Edits to a nanobody at one face of a bacterial anti-sigma factor antagonist

The target was a bacterial anti-sigma factor antagonist, and the binder was a nanobody, a single antibody domain that recognizes its partner mainly through three loops, CDR1 to CDR3. Residues of both were numbered sequentially along the chains shown.

Target sequence: MDIRSAGDVKIPVIIPRVDAHTAKEVEAKLNDLVNGGSKRIVCDFSQNDYISSAGLRVFLQMLKIMQKSGGKIVLCSLKPQVKEVFDMAGFSQLFRIFDTEEDAVKEL
Starting binder sequence: QVQLVETGGGLVQPGGSLRLSCTASGFLIEFFNPTWYRQAPGKQRELVAVINSIDGSTNYTDSVRGRFTISRDNTKNMVYLQMNSLKPEDTAVYYCNVDLIKSWGQGTQVTVSS

This is the structural model for those sequences.
């Protein structure tokens, strides 16, 4: 999973398929960012085609961690089918979701 | 939009039983920790029971342990509270919610009196 930076904003590029196996890799990388002191995270979903329940739980856990640390995590560039999964789970009520990385970085 | 609707309250004699239901919409309860709260007149809202969404374990405030049982049905997006051996001190408006969601329903009144 590639991680880009824009100033102090870290931009993990979410892998194409986040299932029960690959969700652990995503969780480990996001935890490394937080343990490294990152306070501003933009998750780039432009390459993501699929997310399982295990994947959704990873992002929910990261939201809880960032809220407690005073940091922010936002999402951008979700494909319509993935956005529908977030909407159905109620995650659109919890996360700020942007059409583009530029918009997401600007809001942090 | 997030909505929580509590039902099943009523008037019951001490020692009686009631089953409360909570219908959630706008989010999937399976990702959150379903929780029942209650608020008696003149008191602050207190936690009654909670389910850990990951392992399904339950926890209760001491005053209801052994008498109340929280449960859920993820396929119906519902949370339940079975209340047995009811006492007058259980009289309150009961609310359901989950962690991270700040919306509240109207609650359902439970009154235990002889």
């Amino acid at each position: 999973m590639d991680i880009r930076s824009a100033g102090d904003v870290k931009i993990p590029v979410i892998i194409p398929r986040v299932d029960a196996h690959t969700a652990k890799e995503v969780e480990a990388k996001l935890n490394d960012l937080v343990n490294g002191g990152s306070k501003r995270i933009v998750c780039d979903f432009s390459q993501n085609d699929y997310i399982s329940s295990a994947g959704l739980r990873v992002f929910l856990q990261m939201l809880k961690i960032m809220q407690k640390s005073g940091g922010k995590i936002v999402l951008c560039s979700l494909k319509p089918q993935v956005k529908e999964v977030f909407d159905m789970a109620g995650f659109s009520q919890l996360f700020r979701i942007f059409d583009t990385e530029e918009d997401a970085v600007k809001e942090l | 939009q997030v909505q929580l609707v509590e039902t099943g309250g009523g008037l019951v004699q001490p020692g009686g039983s009631l089953r409360l239901s909570c219908t959630a919409s706008g989010f999937l309860i399976e990702f959150f920790n379903p929780t029942w709260y209650r608020q008696a007149p003149g008191k602050q809202r207190e936690l009654v029971a909670v389910i850990n969404s990951i392992d399904g374990s339950t926890n209760y405030t001491d005053s209801v342990r052994g008498r109340f049982t929280i449960s859920r049905d993820n396929t119906k997006n519902m949370v339940y509270l079975q209340m047995n051996s009811l006492k007058p001190e259980d009289t309150a408006v009961y609310y359901c919610n989950v962690d991270l969601i700040k919306s509240w329903g109207q609650g359902t009144q439970v009154t235990v009196s002889s």

The site was formed by two stretches of the target. One was helical and ran from Ser53 to Gln67, presenting Leu56, Leu60 and Leu63 beside the positively charged Arg57 and Lys64. The other ran from Asp87 to Leu94 and offered Met88, Ala89, Phe91 and Leu94 around a turn at Gly90. The surface was therefore greasy with a basic edge.

In the starting binder, Phe31 of CDR1 lay against target Ser53, Leu56, Arg57, Ala89 and Phe91, while framework Val2 covered target Gln93. No binding was measured: the poses were modelled, and each change in binding was read from how a structure prediction model judged the variant's interface. In every round the edits were made together on the incumbent, the best design so far, and were kept only if the variant was predicted to surpass it.

1. The first round combined p.Leu28Val/p.Phe32Met/p.Asp99Glu. In CDR1, Leu28 packed on target Ala89 and shared a backbone-to-backbone hydrogen bond with it, and Phe32 packed on target Leu94; in CDR3, Asp99 formed a salt bridge with target Lys64. With these edits made in this binder, binding to the target was predicted to go down, and the incumbent stood. The model gave no dependable placement for the new side chains. Glu99 kept the negative charge, so the loss more likely lay in CDR1, where Met32 gave up an aromatic ring.

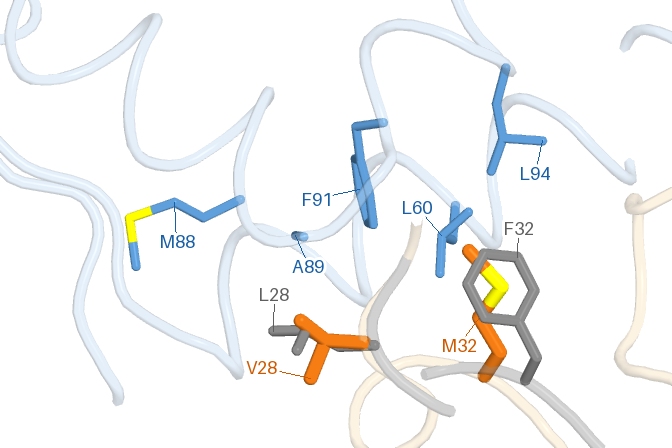
Close-up of p.Phe32Met and p.Leu28Val near target Leu60, Met88, Ala89, Phe91 and Leu94, with the old side chains in gray, the new ones in orange and the target's residues in blue. Each close-up shows one of several predicted models, with close polar atoms joined by dashes; the discussion ignores those that don't recur across predictions.

2. The second round stayed within CDR1 with p.Leu28Arg/p.Phe31Trp/p.Phe32Leu. It replaced the Leu28 contact with target Ala89, the broad Phe31 contact centered on target Leu56, Arg57 and Phe91, and the Phe32 contact with target Leu94. Modeling suggested that, upon these edits, the binder lost affinity for the target, and none was kept. No new contacts could be assigned with confidence. One plausible cause was Arg28, which brought a positive charge to a site that already held Arg57 and Lys64.

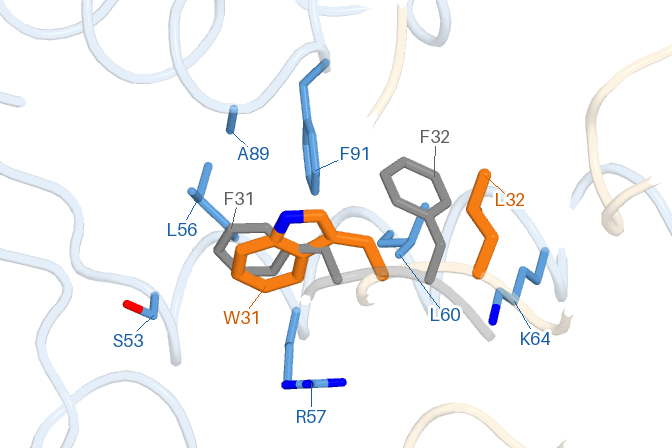
Close-up of p.Phe31Trp and p.Phe32Leu with target Ser53, Leu56, Arg57, Leu60, Lys64, Ala89 and Phe91.

3. Round 3 tested p.Leu28Ala/p.Gly56Asp/p.Leu100Val. Leu28 held target Ala89 as before, Gly56 of CDR2 had no lasting contact, and Leu100 of CDR3 packed on target Lys64 and Leu94. With the three edits, the binder was predicted to hold the target less firmly, so the incumbent was unchanged. The variant's pose was too uncertain to show what replaced the old contacts. Ala28 and Val100 were both smaller than leucine, and a thinner greasy surface may have contributed.

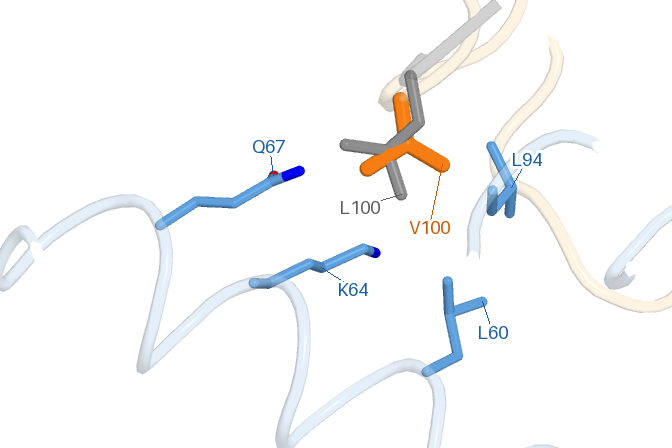
Close-up of p.Leu100Val with target Leu60, Lys64, Gln67 and Leu94.

4. Round 4 brought p.Phe31Asp/p.Phe32Trp/p.Leu100Gln. The old residues supplied much of the greasy contact: Phe31 against target Leu56 and Phe91, among others, and Phe32 and Leu100 both against target Leu94. Affinity of the binder for the target, with the incumbent as reference, was computed to decrease, and the edits were dropped. Again no trustworthy new contacts emerged. Asp31 and Gln100 probably cost greasy contact by placing a charged and a polar group where hydrophobic side chains had been.

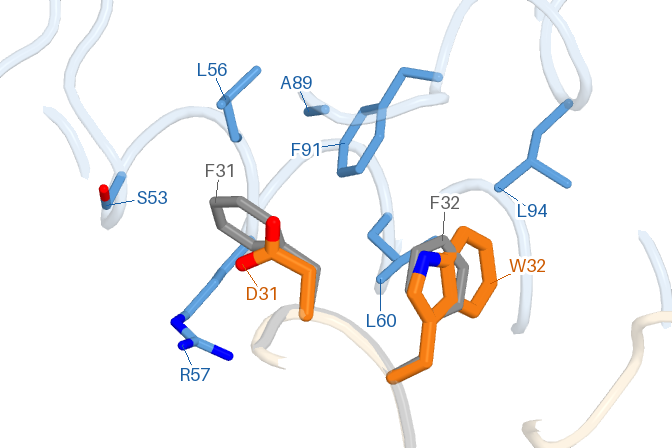
Close-up of p.Phe31Asp and p.Phe32Trp, the variant laid onto the earlier design's pose, with target Ser53, Leu56, Arg57, Leu60, Ala89, Phe91 and Leu94.

5. The fifth round joined p.Leu28Tyr/p.Phe31Leu/p.Asp99Phe, touching the Leu28 contact with target Ala89, the wide Phe31 contact and the salt bridge from Asp99 to target Lys64. In this variant, recognition of the target was predicted to be poorer, and the incumbent remained. The new side chains had no reliable modelled position. Phe99 carried no charge to pair with target Lys64, which offers a partial explanation.

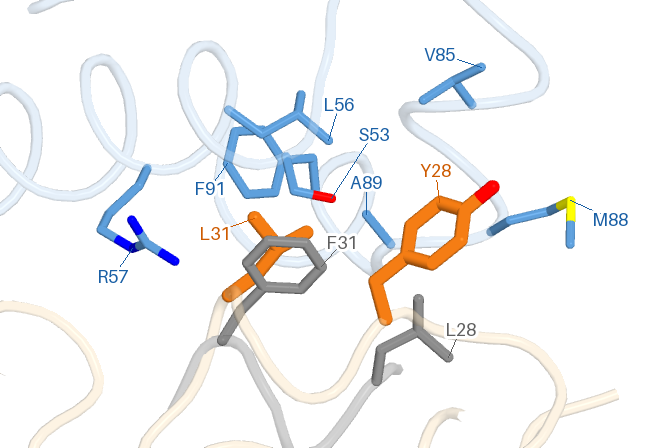
Close-up of p.Phe31Leu and p.Leu28Tyr with target Ser53, Leu56, Arg57, Val85, Met88, Ala89 and Phe91.

6. Round 6 enlarged three side chains with p.Phe32Trp/p.Leu100Phe/p.Ile101Phe. Phe32 and Leu100 both packed on target Leu94, Leu100 also met target Lys64, and Ile101 of CDR3 only grazed target Leu94. When these edits were made, binding to the target was predicted to go down, and they were set aside. The model did not settle on a clear arrangement. All three residues lay near target Leu94, so crowding there was a reasonable suspicion, though not one the uncertain pose could confirm.

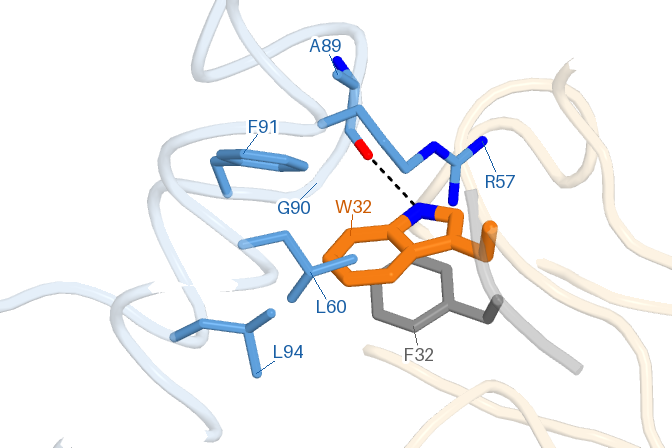
Close-up of p.Phe32Trp with target Arg57, Leu60, Ala89, Gly90, Phe91 and Leu94.

7. Round 7 carried p.Ser53Ala/p.Asp99Glu/p.Leu100Val. The binder's Ser53, in CDR2, made no steady contact; Asp99 paired with target Lys64, and Leu100 packed on target Lys64 and Leu94. Modeling suggested that, upon these edits, the binder lost affinity for the target, and the incumbent was retained. No confident contacts replaced the old ones. Because Glu99 preserved the charge, the shorter Val100 was the likelier weakness, but no variant separated the two.

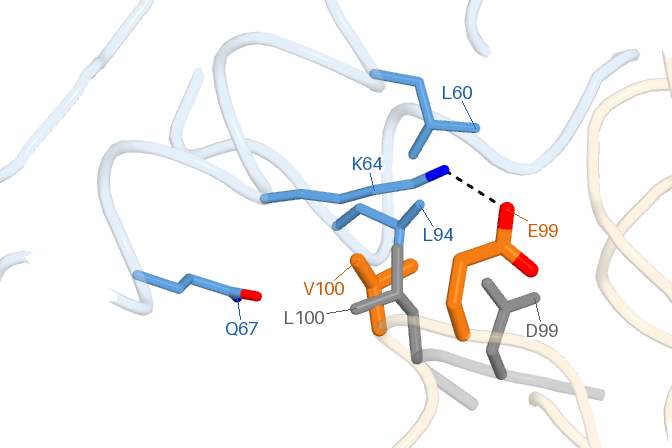
Close-up of p.Leu100Val and p.Asp99Glu with target Leu60, Lys64, Gln67 and Leu94.

8. The eighth round made only two edits, p.Glu30Gln/p.Phe32Ile, both in CDR1. Glu30 had light contact with target Ser53 and Arg57, and Phe32 packed on target Leu94. With them, the binder was predicted to hold the target less firmly, and neither was adopted. The new contacts could not be resolved. Gln30 removed a negative charge close to target Arg57 and Ile32 removed a ring, either of which could have mattered.

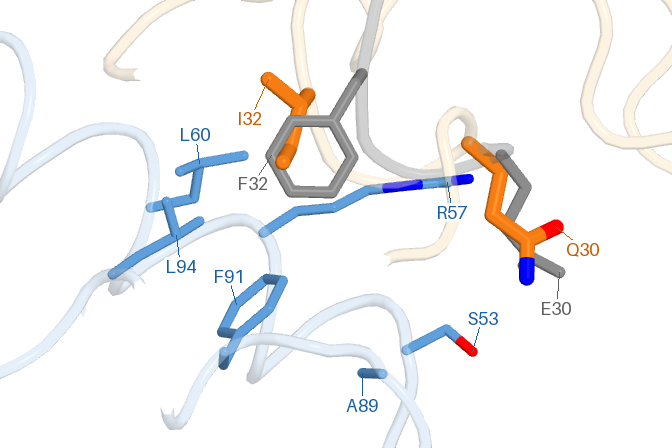
Close-up of p.Phe32Ile and p.Glu30Gln with target Ser53, Arg57, Leu60, Ala89, Phe91 and Leu94.

9. Round 9 tried p.Phe27Pro/p.Phe31Trp/p.Asp99Ile. Phe27 of CDR1 lightly touched target Met88, Ala89 and Gly90, Phe31 made its wide contact, and Asp99 held target Lys64 by charge. Affinity for the target was computed to decrease relative to the incumbent, which stayed in place. The variant's contacts were left undefined. Ile99, like Phe99 in round 5, could not form a salt bridge with target Lys64, which may be part of the reason.

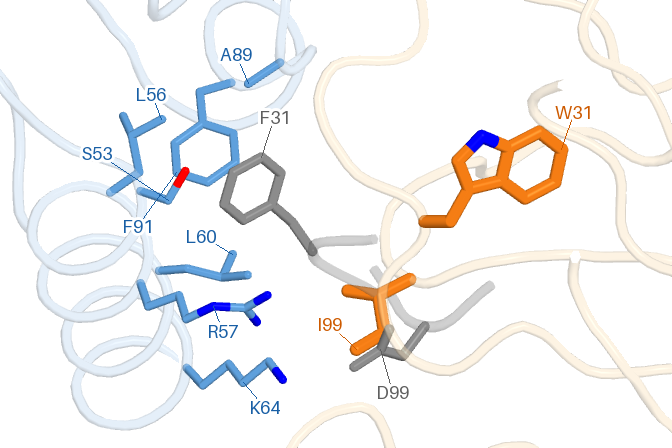
Close-up of p.Phe31Trp and p.Asp99Ile, the variant laid onto the earlier design's pose, with target Ser53, Leu56, Arg57, Leu60, Lys64, Ala89 and Phe91.

10. Round 10 paired p.Leu28Tyr/p.Leu100Ser, replacing the Leu28 contact with target Ala89 and the Leu100 contact with target Lys64 and Leu94. In this variant, recognition of the target was predicted to be poorer, and both edits were discarded. No firm pose was found for either new residue. Ser100 was small and polar, and so poorly suited to replace leucine's greasy contact.

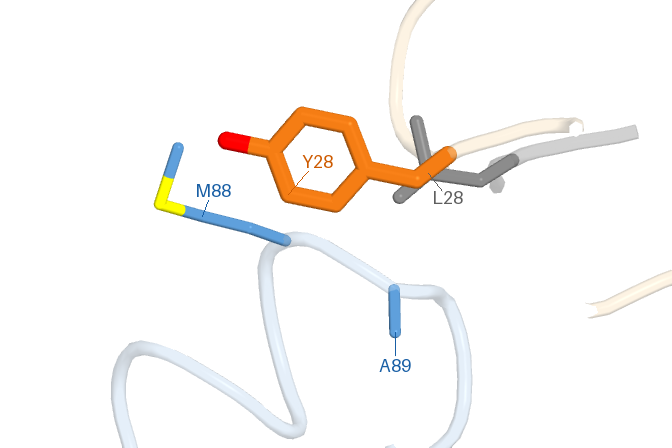
Close-up of p.Leu28Tyr with target Met88 and Ala89.

11. Round 11 combined p.Phe31Ile/p.Asn33Asp in CDR1. Phe31 still made its wide contact with target Ser53, Leu56, Arg57, Ala89 and Phe91, whereas Asn33 had no steady partner. When these edits were made, binding to the target was predicted to go up, and both were carried forward. Ile31 packed on target Leu56, Arg57 and Phe91, Asp33 lightly touched target Lys64, and the unchanged Phe32 now packed on target Leu60. The salt bridge from Asp99 to target Lys64 disappeared. A new negative charge beside a basic edge may have helped, but the two edits were not separated.

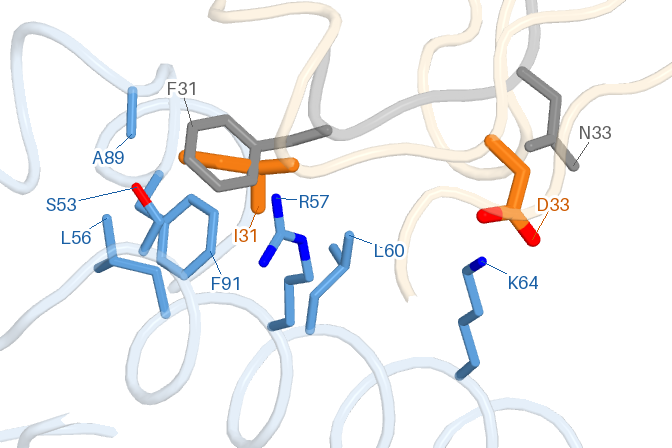
Close-up of p.Phe31Ile and p.Asn33Asp with target Ser53, Leu56, Arg57, Leu60, Lys64, Ala89 and Phe91.

12. Round 12 added p.Gly26Gln/p.Phe27Leu/p.Leu100Met. Gly26 brushed target Gly90 and Gln93, Phe27 brushed target Met88, Ala89 and Gly90, and Leu100 now packed on target Leu60, Leu63, Lys64 and Leu94. Modeling suggested that, upon these edits, the binder gained affinity for the target, and all three were kept. Gln26 and Leu27 formed backbone-to-backbone hydrogen bonds with target Gly90 and Met88, respectively. Met100 kept its packing except on target Leu94, which Ile101 took up, and Ser103 hydrogen-bonded to target Gln93. Methionine's flexible, greasy side chain plausibly suited the leucines there.

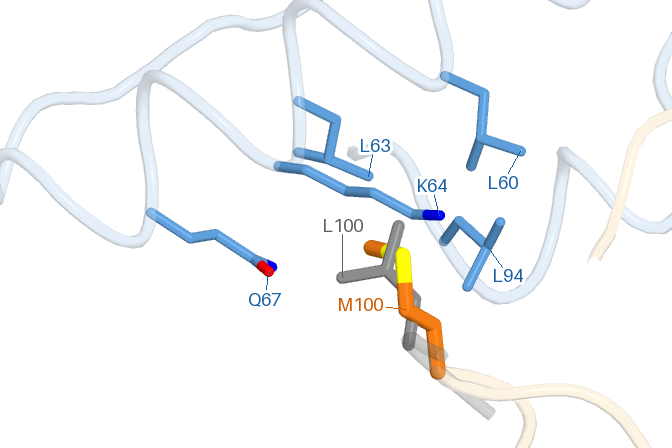
Close-up of p.Leu100Met with target Leu60, Leu63, Lys64, Gln67 and Leu94.

13. Round 13 tested p.Ile31Val/p.Ile54Pro/p.Asp99Glu. Ile31 packed on target Ser53, Leu56, Arg57 and Phe91, Ile54 of CDR2 slightly touched target Gln61, and Asp99 had no steady contact. With these edits, the binder was predicted to hold the target more firmly, and they joined the incumbent. Val31 kept the same partners, Pro54 had none, and Glu99 packed on target Lys64 and formed a salt bridge with it. Glu30 also packed on target Ser53, while the Ser103 hydrogen bond was lost. Glutamate's longer side chain may have helped restore the charge pair, although the same edit had been in the losing sets of rounds 1 and 7.

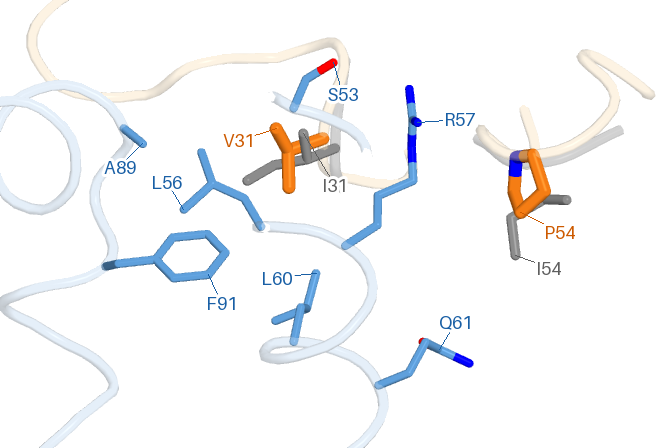
Close-up of p.Ile31Val and p.Ile54Pro with target Ser53, Leu56, Arg57, Leu60, Gln61, Ala89 and Phe91.

14. Round 14 introduced p.Phe32Tyr/p.Ser53Gly/p.Pro54Leu. Phe32 packed on target Leu60, Phe91 and Leu94, the binder's Ser53 grazed target Arg57, and Pro54 was idle. Affinity for the target was computed to increase relative to the incumbent, and the edits were carried forward. Tyr32 kept its packing, while its side chain hydrogen-bonded to the backbone of target Ala89. Leu54 packed on target Ala54 and Arg57, and Gly53 still only grazed target Arg57. Asp33 formed a salt bridge with target Arg57, which also received backbone hydrogen bonds from Val31 and Tyr32. Leu28 gained packing on target Met88, but the backbone bonds of Gln26 and Leu28 were lost. Tyrosine probably suited position 32 because it kept the ring and added a polar group.

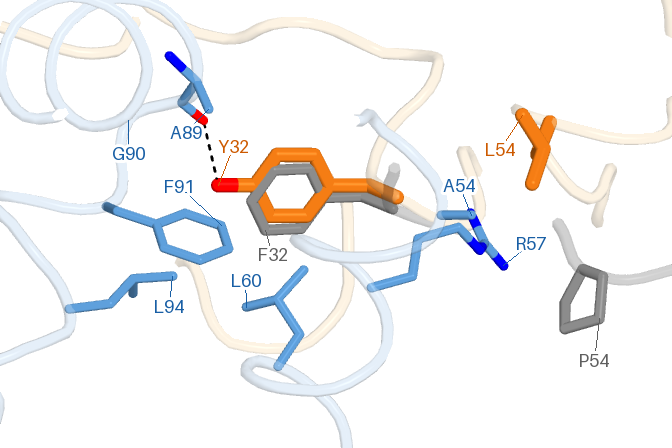
Close-up of p.Phe32Tyr and p.Pro54Leu with target Ala54, Arg57, Leu60, Ala89, Gly90, Phe91 and Leu94.

15. Round 15 examined p.Leu27Ile/p.Asp33Ser/p.Leu54Asn. Leu27 touched target Met88, Ala89 and Gly90 lightly, Asp33 was paired with target Arg57, and Leu54 packed on target Ala54 and Arg57. In this variant, recognition of the target was predicted to be poorer, and the incumbent was kept. Ile27 reproduced the light contacts, but Ser33 had no steady partner and Asn54 merely skimmed target Arg57 and Gln61. Val31 packed on target Arg57, yet the backbone hydrogen bonds from Val31 and Tyr32 gave way to one from Gly53. The missing charge at position 33 was a likely contributor.

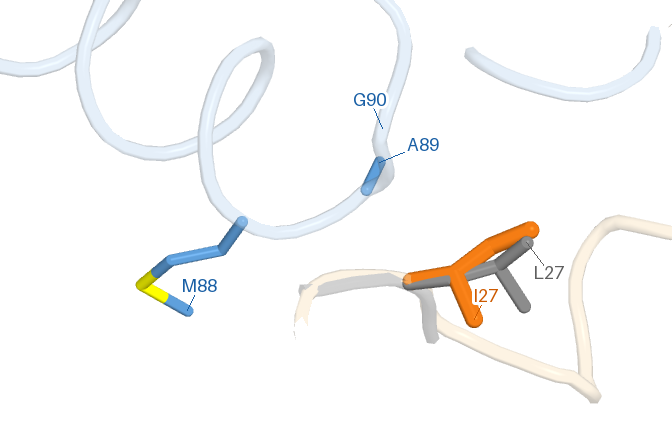
Close-up of p.Leu27Ile with target Met88, Ala89 and Gly90.

16. Round 16 revisited the same positions with p.Leu27Thr/p.Asp33Tyr/p.Leu54Ala, again replacing the light Leu27 contact, the salt bridge from Asp33 to target Arg57 and the Leu54 packing on target Ala54 and Arg57. When these edits were made, binding to the target was predicted to go down by a large margin, and they were rejected. The model no longer supported a definite pose. Tyr33 lacked the charge that had paired with target Arg57, and Ala54 offered little greasy surface; the two effects could not be told apart.

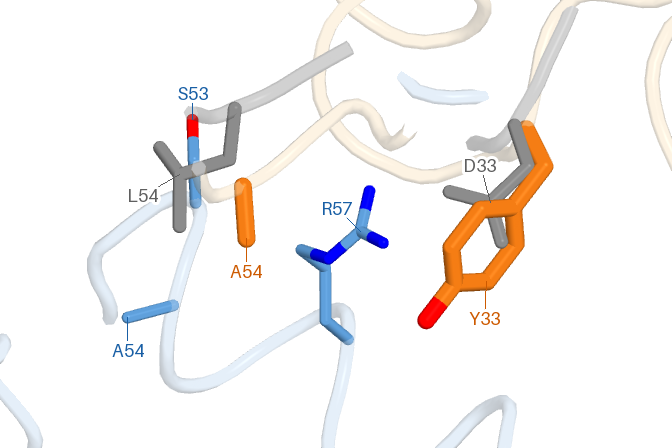
Close-up of p.Asp33Tyr and p.Leu54Ala, the variant laid onto the earlier design's pose, with target Ser53, Ala54 and Arg57.

The best design overall was therefore the round 14 variant, predicted to bind far better than the starting binder, with a confidently modelled interface.

Final binder sequence: QVQLVETGGGLVQPGGSLRLSCTASQLLIEVYDPTWYRQAPGKQRELVAVINGLDGSTNYTDSVRGRFTISRDNTKNMVYLQMNSLKPEDTAVYYCNVEMIKSWGQGTQVTVSS

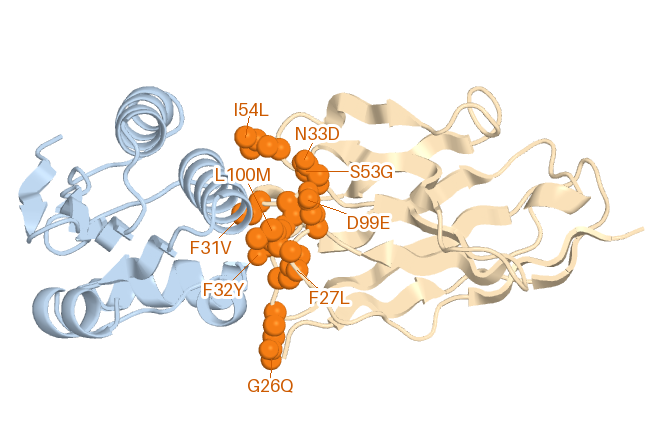
The whole final complex, with the target in pale blue, the binder in pale orange and the side chains that differ from the start as orange spheres.

Taken together, the predictions favored a binder that met this target with a greasy CDR1 and CDR3 flanked by negative charges. Position 28 favored leucine, since every set that replaced it lost. Position 31 suited a compact greasy residue, isoleucine and then valine, although leucine lost in company. Position 32 favored tyrosine, which joined ring packing to a hydrogen bond; tryptophan and the non-aromatic residues tried there appeared only in losing sets. Position 33 called for aspartate facing target Arg57, and position 99 for an acid facing target Lys64, with glutamate making that contact in the final design. Position 100 favored methionine against target Leu63, Lys64 and Leu94, and position 54 favored leucine over target Ala54 and Arg57. The edits to avoid were uncharged residues at 33 and 99, small or polar ones at 100, and alanine or asparagine at 54. Because edits were always made in groups, these remain preferences of the predictions, not proven effects of single residues.